Client: The target is a CHAP domain-containing protein from a Pseudomonadota bacterium, possibly just one domain of it.

Target sequence: MRHPVPILIWMAVLATAACSSPSLEQSIKSPPPAWSADTARASTGKAVRQPRPNPRIVKGSPGLQCVPYTRVQSGIPIRGDAWTWWSKAKGKYRRSGRPAVGSVLVIGKTRKNKYGHLAVVTRIVNDREIIVNHANWLNKGRIHLDTPVRDVSSRNDWSAVKFWYTPGNVLGKSTYPVSGFIYPKRTVANSG

Starting binder: QDEDEEEIIQYAVMMVLALDRAIDKAERRGNGEAVEKFERYLEAFLEEFAEYLRRRRRRRRRQ

Consultant: Every structure and binding outcome here is predicted by computation, and none is measured.

Client: What happens with V16W and I23E in the binder's first helix?

Consultant: V16 rests against the target's V72, while I23 grazes its R79. The modelled interaction gets much weaker, and no reliable pose emerges. Tryptophan may be too bulky for the space beside V72, though I23E could also contribute. The starting design remains the parent.

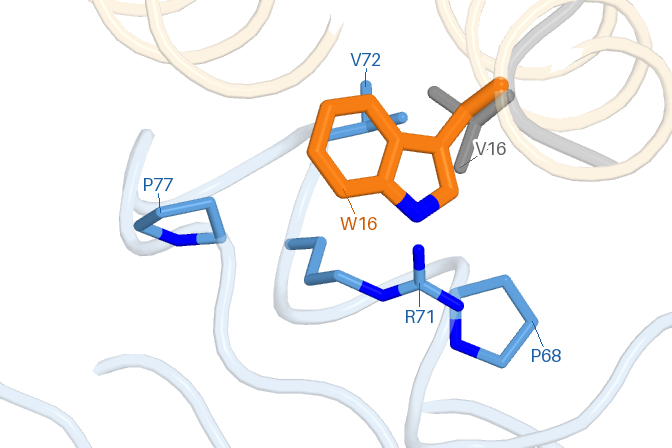
V16W, overlaid on the earlier pose near target P68, R71, V72 and P77, with the old side chain gray, the new one orange and target residues blue. Only one of the repeated predictions is pictured each time, with dashes for its possible hydrogen bonds; some don't hold up in repeat predictions, and the text doesn't count them.

Client: How about I9T, Q10V, L17M and A50Q?

Consultant: On the target, I9 touches Y69, L17 touches P68, and A50 brushes S74 and G75. Q10 lies against G60 and I143 and hydrogen-bonds to the K59 and S61 backbone. Together the substitutions strengthen the modelled interaction, making this variant the parent. The pose shifts: T9 and M17 keep their partners, V10 meets G60 and L64, and Q50, on the second helix, hydrogen-bonds to the V72 backbone. Nonpolar packing and that new bond may outweigh the lost hydrogen bonds, but no substitution can be credited alone.

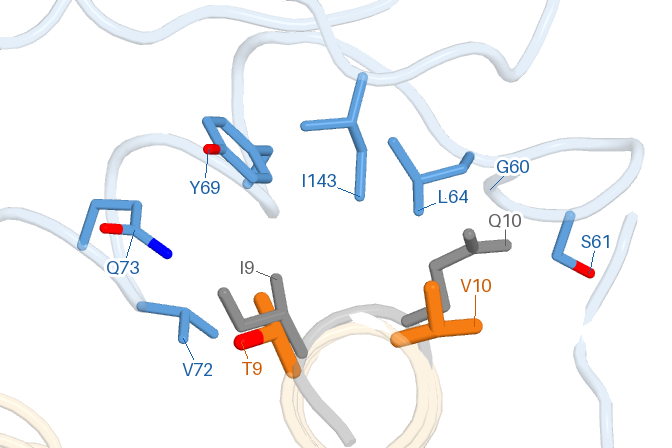
Q10V and I9T near target G60, L64 and Y69, with the old binder overlaid on the new pose.

Client: And M15L, R21I and Q50T?

Consultant: M15 and R21 have no lasting target contact; Q50 bonds to the target's V72 backbone and leans on G75. The modelled interaction becomes far weaker. T50 only skims V72, S74 and G75, and the other two still make no steady contact. Threonine is probably too short to supply glutamine's bond, and its branching suits a helix less well.

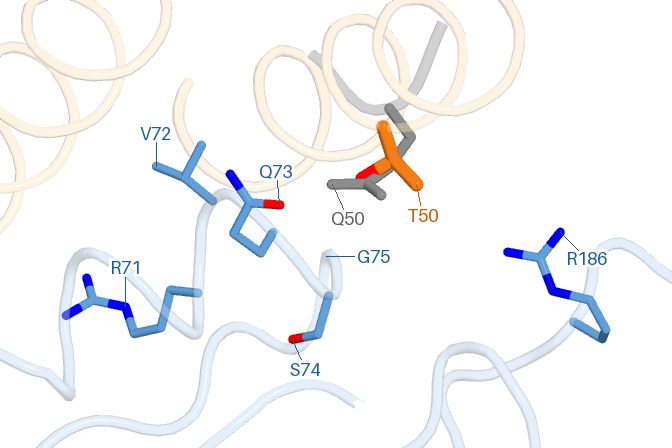
Q50T beside target V72, S74 and G75.

Client: What about M17F, A44L and R54Y?

Consultant: M17 sits on the target's P68, A44 has no regular partner, and R54 lies near the like-charged target R186. This variant has a weaker modelled interaction. Y54 removes the charge pairing and touches target V188, but F17 leaves P68, merely grazing target A12, and binder E43 loses P77. A rigid ring may fit at 17 less readily than flexible methionine.

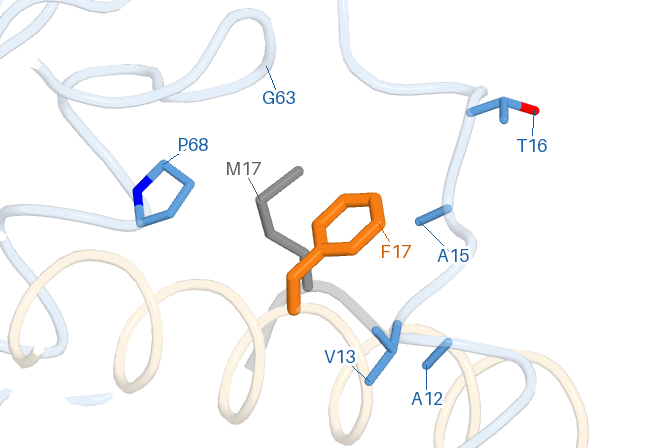
M17F near target A12, G63 and P68.

Client: Suppose the binder takes E6A, E43S and L46P.

Consultant: E6 contacts the target's V58 and L145, E43 its P77, and L46 its R71, V72, G75 and P77. The modelled interaction weakens sharply, leaving no trustworthy pose. Proline is the likeliest cause, since it disrupts helical hydrogen bonding and replaces a well-connected leucine, although the other substitutions also trim contacting side chains.

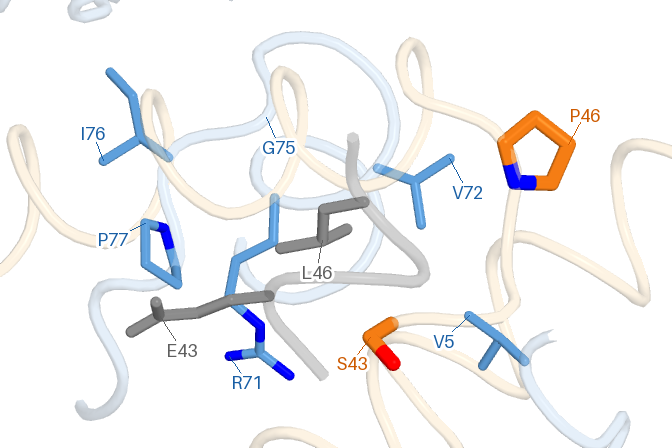
L46P and E43S overlaid on the earlier pose, near target R71, V72, G75 and P77.

Client: What do R21W and Q50N do?

Consultant: R21 has no steady partner, and Q50 bonds to the target's V72 backbone. The result is a much weaker modelled interaction. W21 reaches target M11 and L14, N50 bonds to the Q73 backbone instead, and binder E47 gains a salt bridge to R186. Those added contacts do not explain the drop, though the shorter amide's loss of the V72 bond may matter.

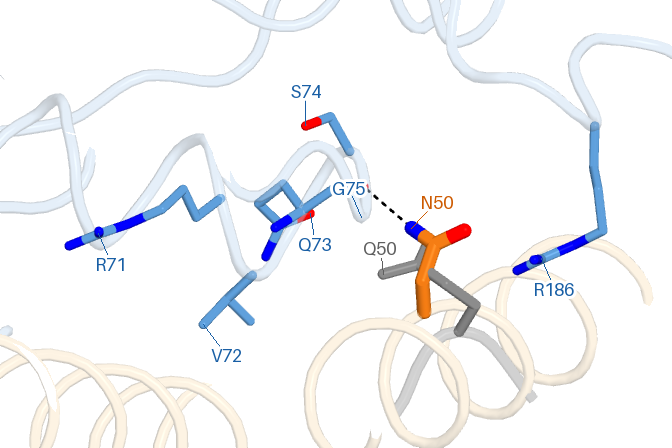
Q50N beside target V72, Q73, S74 and G75.

Client: Take E6W, D20E, Y41L and R57A.

Consultant: E6 lies on the target's V58 and L145, D20 forms salt bridges with R71 and R79, and R57 touches V188; Y41 has no stable contact. Here the modelled interaction is far weaker. In a shifted pose, W6 trades L145 for K59, E20 keeps only the R71 bridge, and A57 loses contact. Aspartate's length may suit the arginine pair better, but four substitutions obscure the cause.

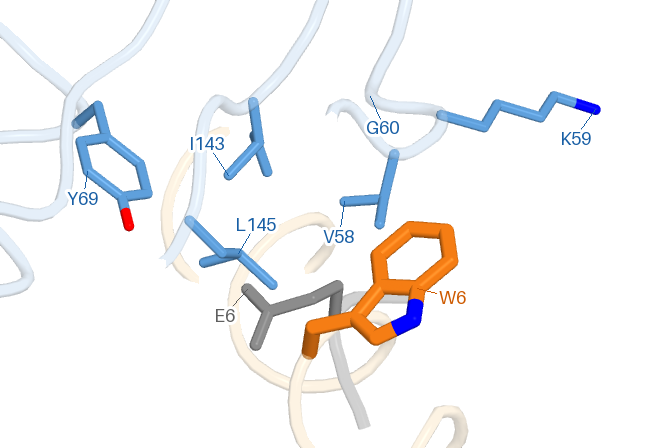
E6W near target V58, K59 and L145.

Client: And D20G with I23A?

Consultant: D20 bridges the target's R71 and R79, and I23 now rests on R79. The modelled interaction gets much weaker, with no dependable pose. Both substitutions strip side chains from the arginine patch, probably costing charge pairing and packing, and glycine may also loosen the helix.

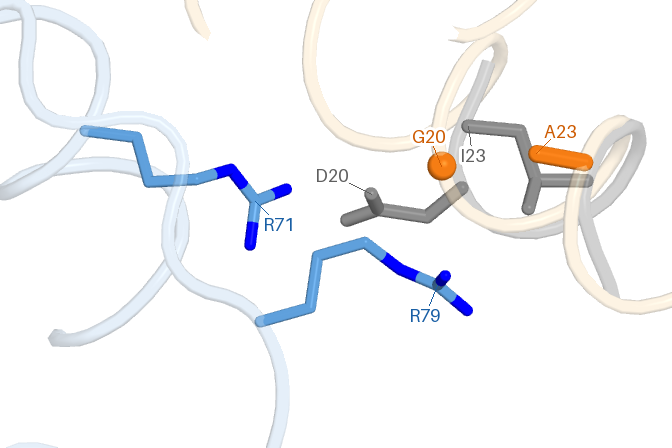
D20G and I23A overlaid on the earlier pose, near target R71 and R79.

Client: How do F38Y and Q50H fare?

Consultant: F38 has no consistent target contact, while Q50 holds the target's V72 backbone. They weaken the modelled interaction. The pose moves, Y38 remains unengaged, and H50 bonds to the Q73 backbone while touching S74 and G75. Like threonine and asparagine, histidine misses the V72 bond, suggesting that glutamine's reach and flexibility matter.

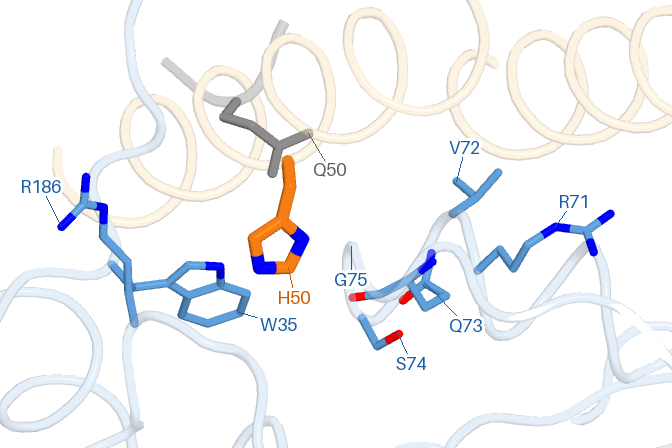
Q50H beside target V72, Q73, S74 and G75.

Client: What about A12M and L19G?

Consultant: Binder A12 touches the target's V72, and L19 has no steady partner. The modelled interaction is essentially unchanged, so the parent stays. M12 still meets V72, and G19 grazes target W10. As the pose shifts, binder E39 gains a salt bridge to R79 while D2 loses one to R56, so gains and losses may cancel.

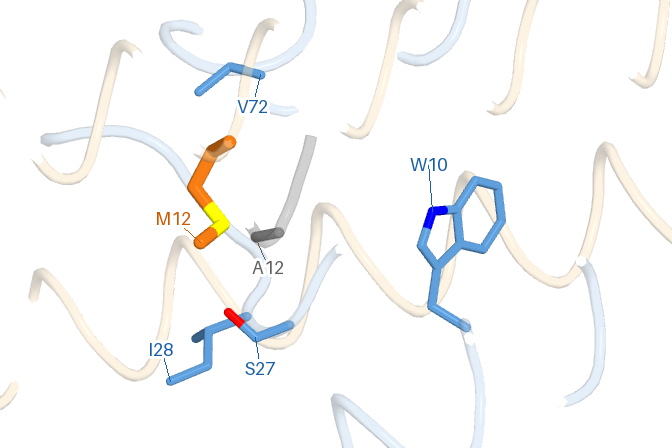
A12M near target W10 and V72.

Client: And V16A with E43D?

Consultant: V16 nestles against the target's P68 and V72, and E43 against P77. The modelled interaction turns far weaker. A16 only brushes R71 and V72, D43 hardly reaches P77, and binder A12 loses V72. Both shorter side chains probably leave gaps. Considering the tryptophan variant too, position 16 seems to favor a medium-sized residue.

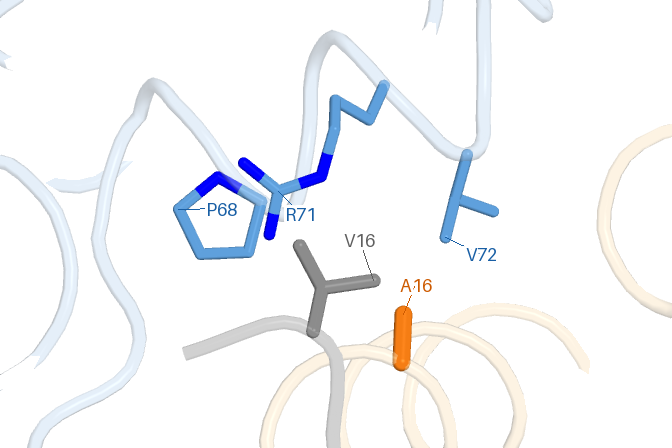
V16A beside target P68, R71 and V72.

Client: What happens with Y11K and E36R?

Consultant: Neither Y11 nor E36 touches the target consistently. The modelled interaction grows stronger, and this variant becomes the parent. K11 and R36 make no steady contact either, but the pose shifts and binder F45 meets target I7. The contacts offer little explanation; an indirect effect on the helices or their placement is possible.

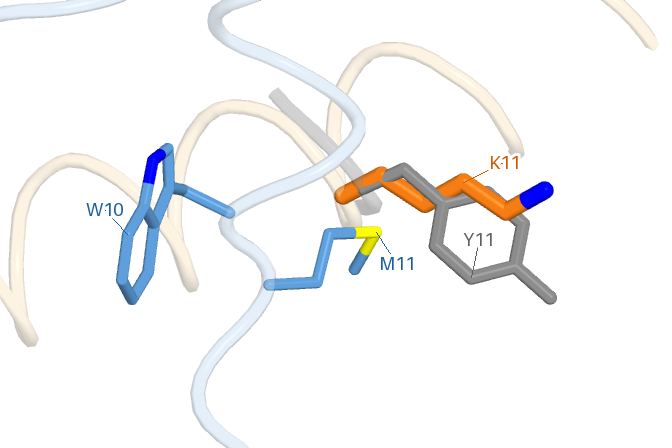
Y11K near target W10 and M11.

Client: Then K11Y with E48P?

Consultant: K11 has no regular partner, and E48 just grazes the target's H3. The modelled interaction weakens greatly. Neither new residue holds the target, and in the altered pose F45 loses target I7. Proline probably distorts the second helix, while restoring tyrosine may undo some of the earlier gain.

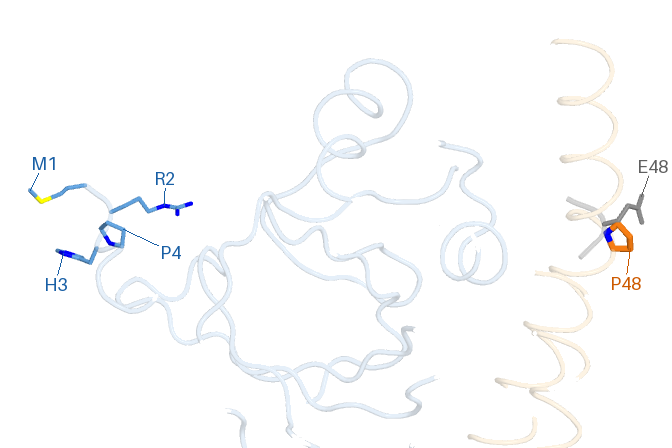
E48P near target R2, H3 and P4.

Client: How about I8E and M17A?

Consultant: Binder I8 has no lasting contact, whereas M17 now spans the target's G63, L64 and P68. The pair gives a weaker modelled interaction. The pose changes, and neither E8 nor A17 engages the target. Alanine probably cannot reach that patch; as with phenylalanine, losing P68 accompanies the decline.

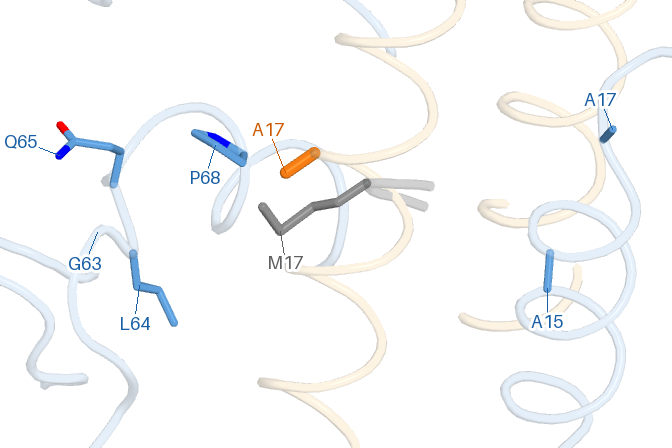
M17A near target G63, L64 and P68.

Client: Consider K11I, E27D, F45M and F49Q.

Consultant: K11 has no steady partner. E27 forms a salt bridge with the target's R79, F45 touches its I7, and F49 its V72. The modelled interaction comes out much weaker. With the pose shifted, I11 grazes target M11, D27 and M45 lose their partners, and Q49 stays on V72. Aspartate seems too short here, and removing two aromatic rings may cost hydrophobic packing.

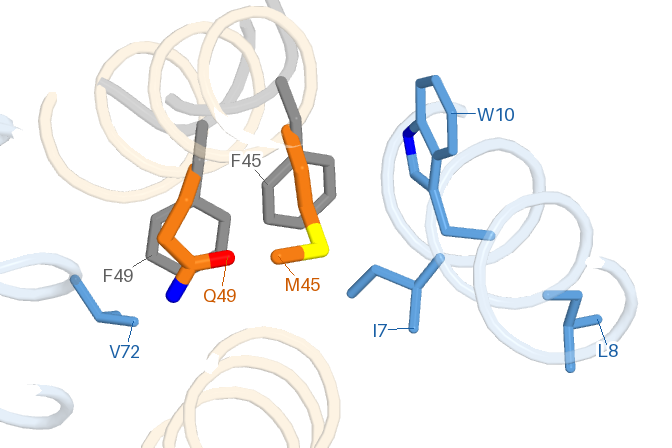
F49Q and F45M near target I7, W10 and V72.

Client: And E3Q, E6I and M15E?

Consultant: E3 has no stable contact, E6 now touches only the target's L145, and M15 lies on its I7 and W10. A stronger modelled interaction makes this variant the parent. The pose adjusts: I6 contacts both V58 and L145, and binder Q1 gains L145 and a backbone hydrogen bond to R56. Q3 stays unengaged, and E15 only skims W10. Isoleucine plausibly suits those nonpolar strand residues better than glutamate, without tryptophan's bulk, though its effect is not isolated.

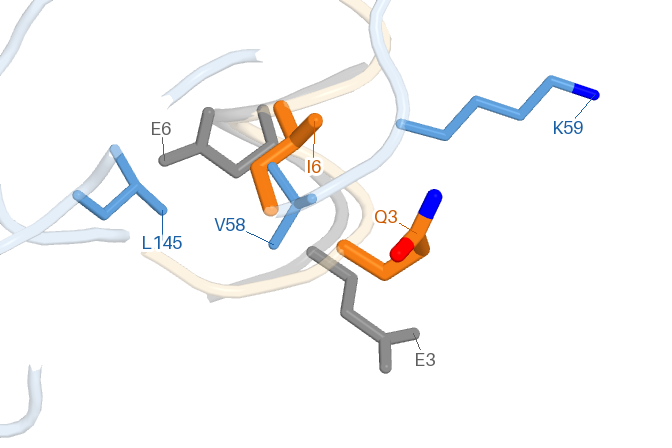
E6I and E3Q near target V58, K59 and L145, with the old binder overlaid on the new pose.

Client: What do I8V and L46F do?

Consultant: I8 has no steady partner, while L46 fits against the target's R71, V72, G75 and P77. The modelled interaction gets weaker. V8 remains unengaged, and F46 loses G75 as the pose shifts; binder V16 also loses R71, and E43 loses P77. The larger ring may push its neighbors off the target.

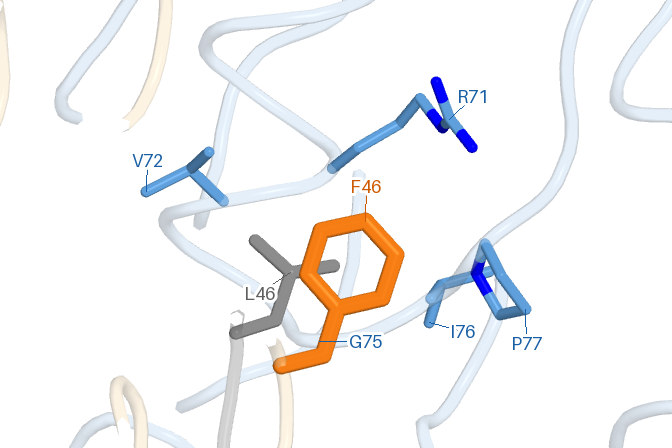
L46F beside target R71, V72, G75 and P77.

Client: What about E5D, V13A and L42Y?

Consultant: E5 has no regular contact, binder V13 sits among the target's L64, P68, Y69 and V72, and L42 rests on P77. The modelled interaction is much weaker. D5 finds no partner, and A13 barely reaches valine's four. Y42 gains a hydrogen bond to R71, but the pose moves and Q1 loses its contacts. Hollowing out the hydrophobic center probably costs more than the new bond returns.

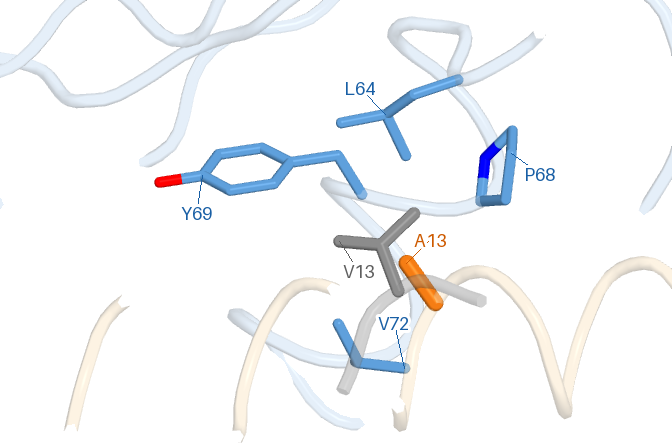
V13A among target L64, P68, Y69 and V72.

Client: Which design is best overall?

Consultant: The one carrying E3Q, E6I, I9T, Q10V, Y11K, M15E, L17M, E36R and A50Q. Its modelled interaction is far stronger than the starting design's, and its interface is confidently predicted.

Final binder: QDQDEIEITVKAVMEVMALDRAIDKAERRGNGEAVRKFERYLEAFLEEFQEYLRRRRRRRRRQ

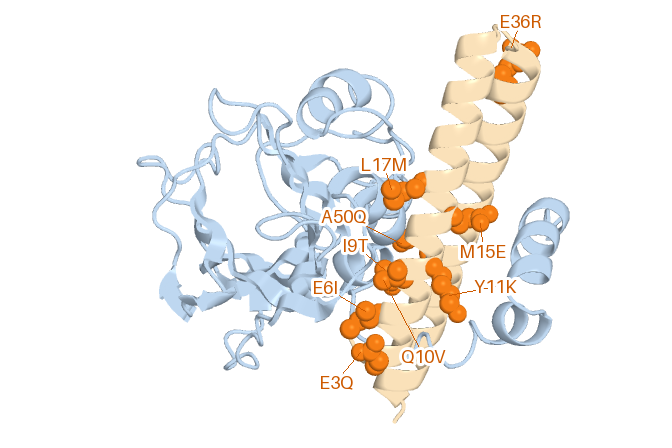
The whole final complex, with the target pale blue, the binder pale orange and side chains that differ from the start as orange spheres.

Client: So what does this target want from a binder?

Consultant: The predictions favor closely fitted nonpolar side chains around the target's L64, P68, Y69 and V72: valines at binder positions 13 and 16, flexible methionine at 17, leucine at 46 and phenylalanine at 49. Binder I6 covers target V58 and L145, V10 meets G60, and L42 and E43 rest on P77.

They also favor acids facing the target's arginines, with binder D20 bridging R71 and R79, and D24 and E27 pairing with R79. Position 50 appears to want glutamine, which reaches the target's V72 and Q73 backbone.

They disfavor proline in the second helix, shrinking 13, 16 or 17 to alanine, large rings at 6, 16, 17 or 46, and shortening the side chains at 27, 43 or 50. Since every variant combines substitutions, each preference remains an inference.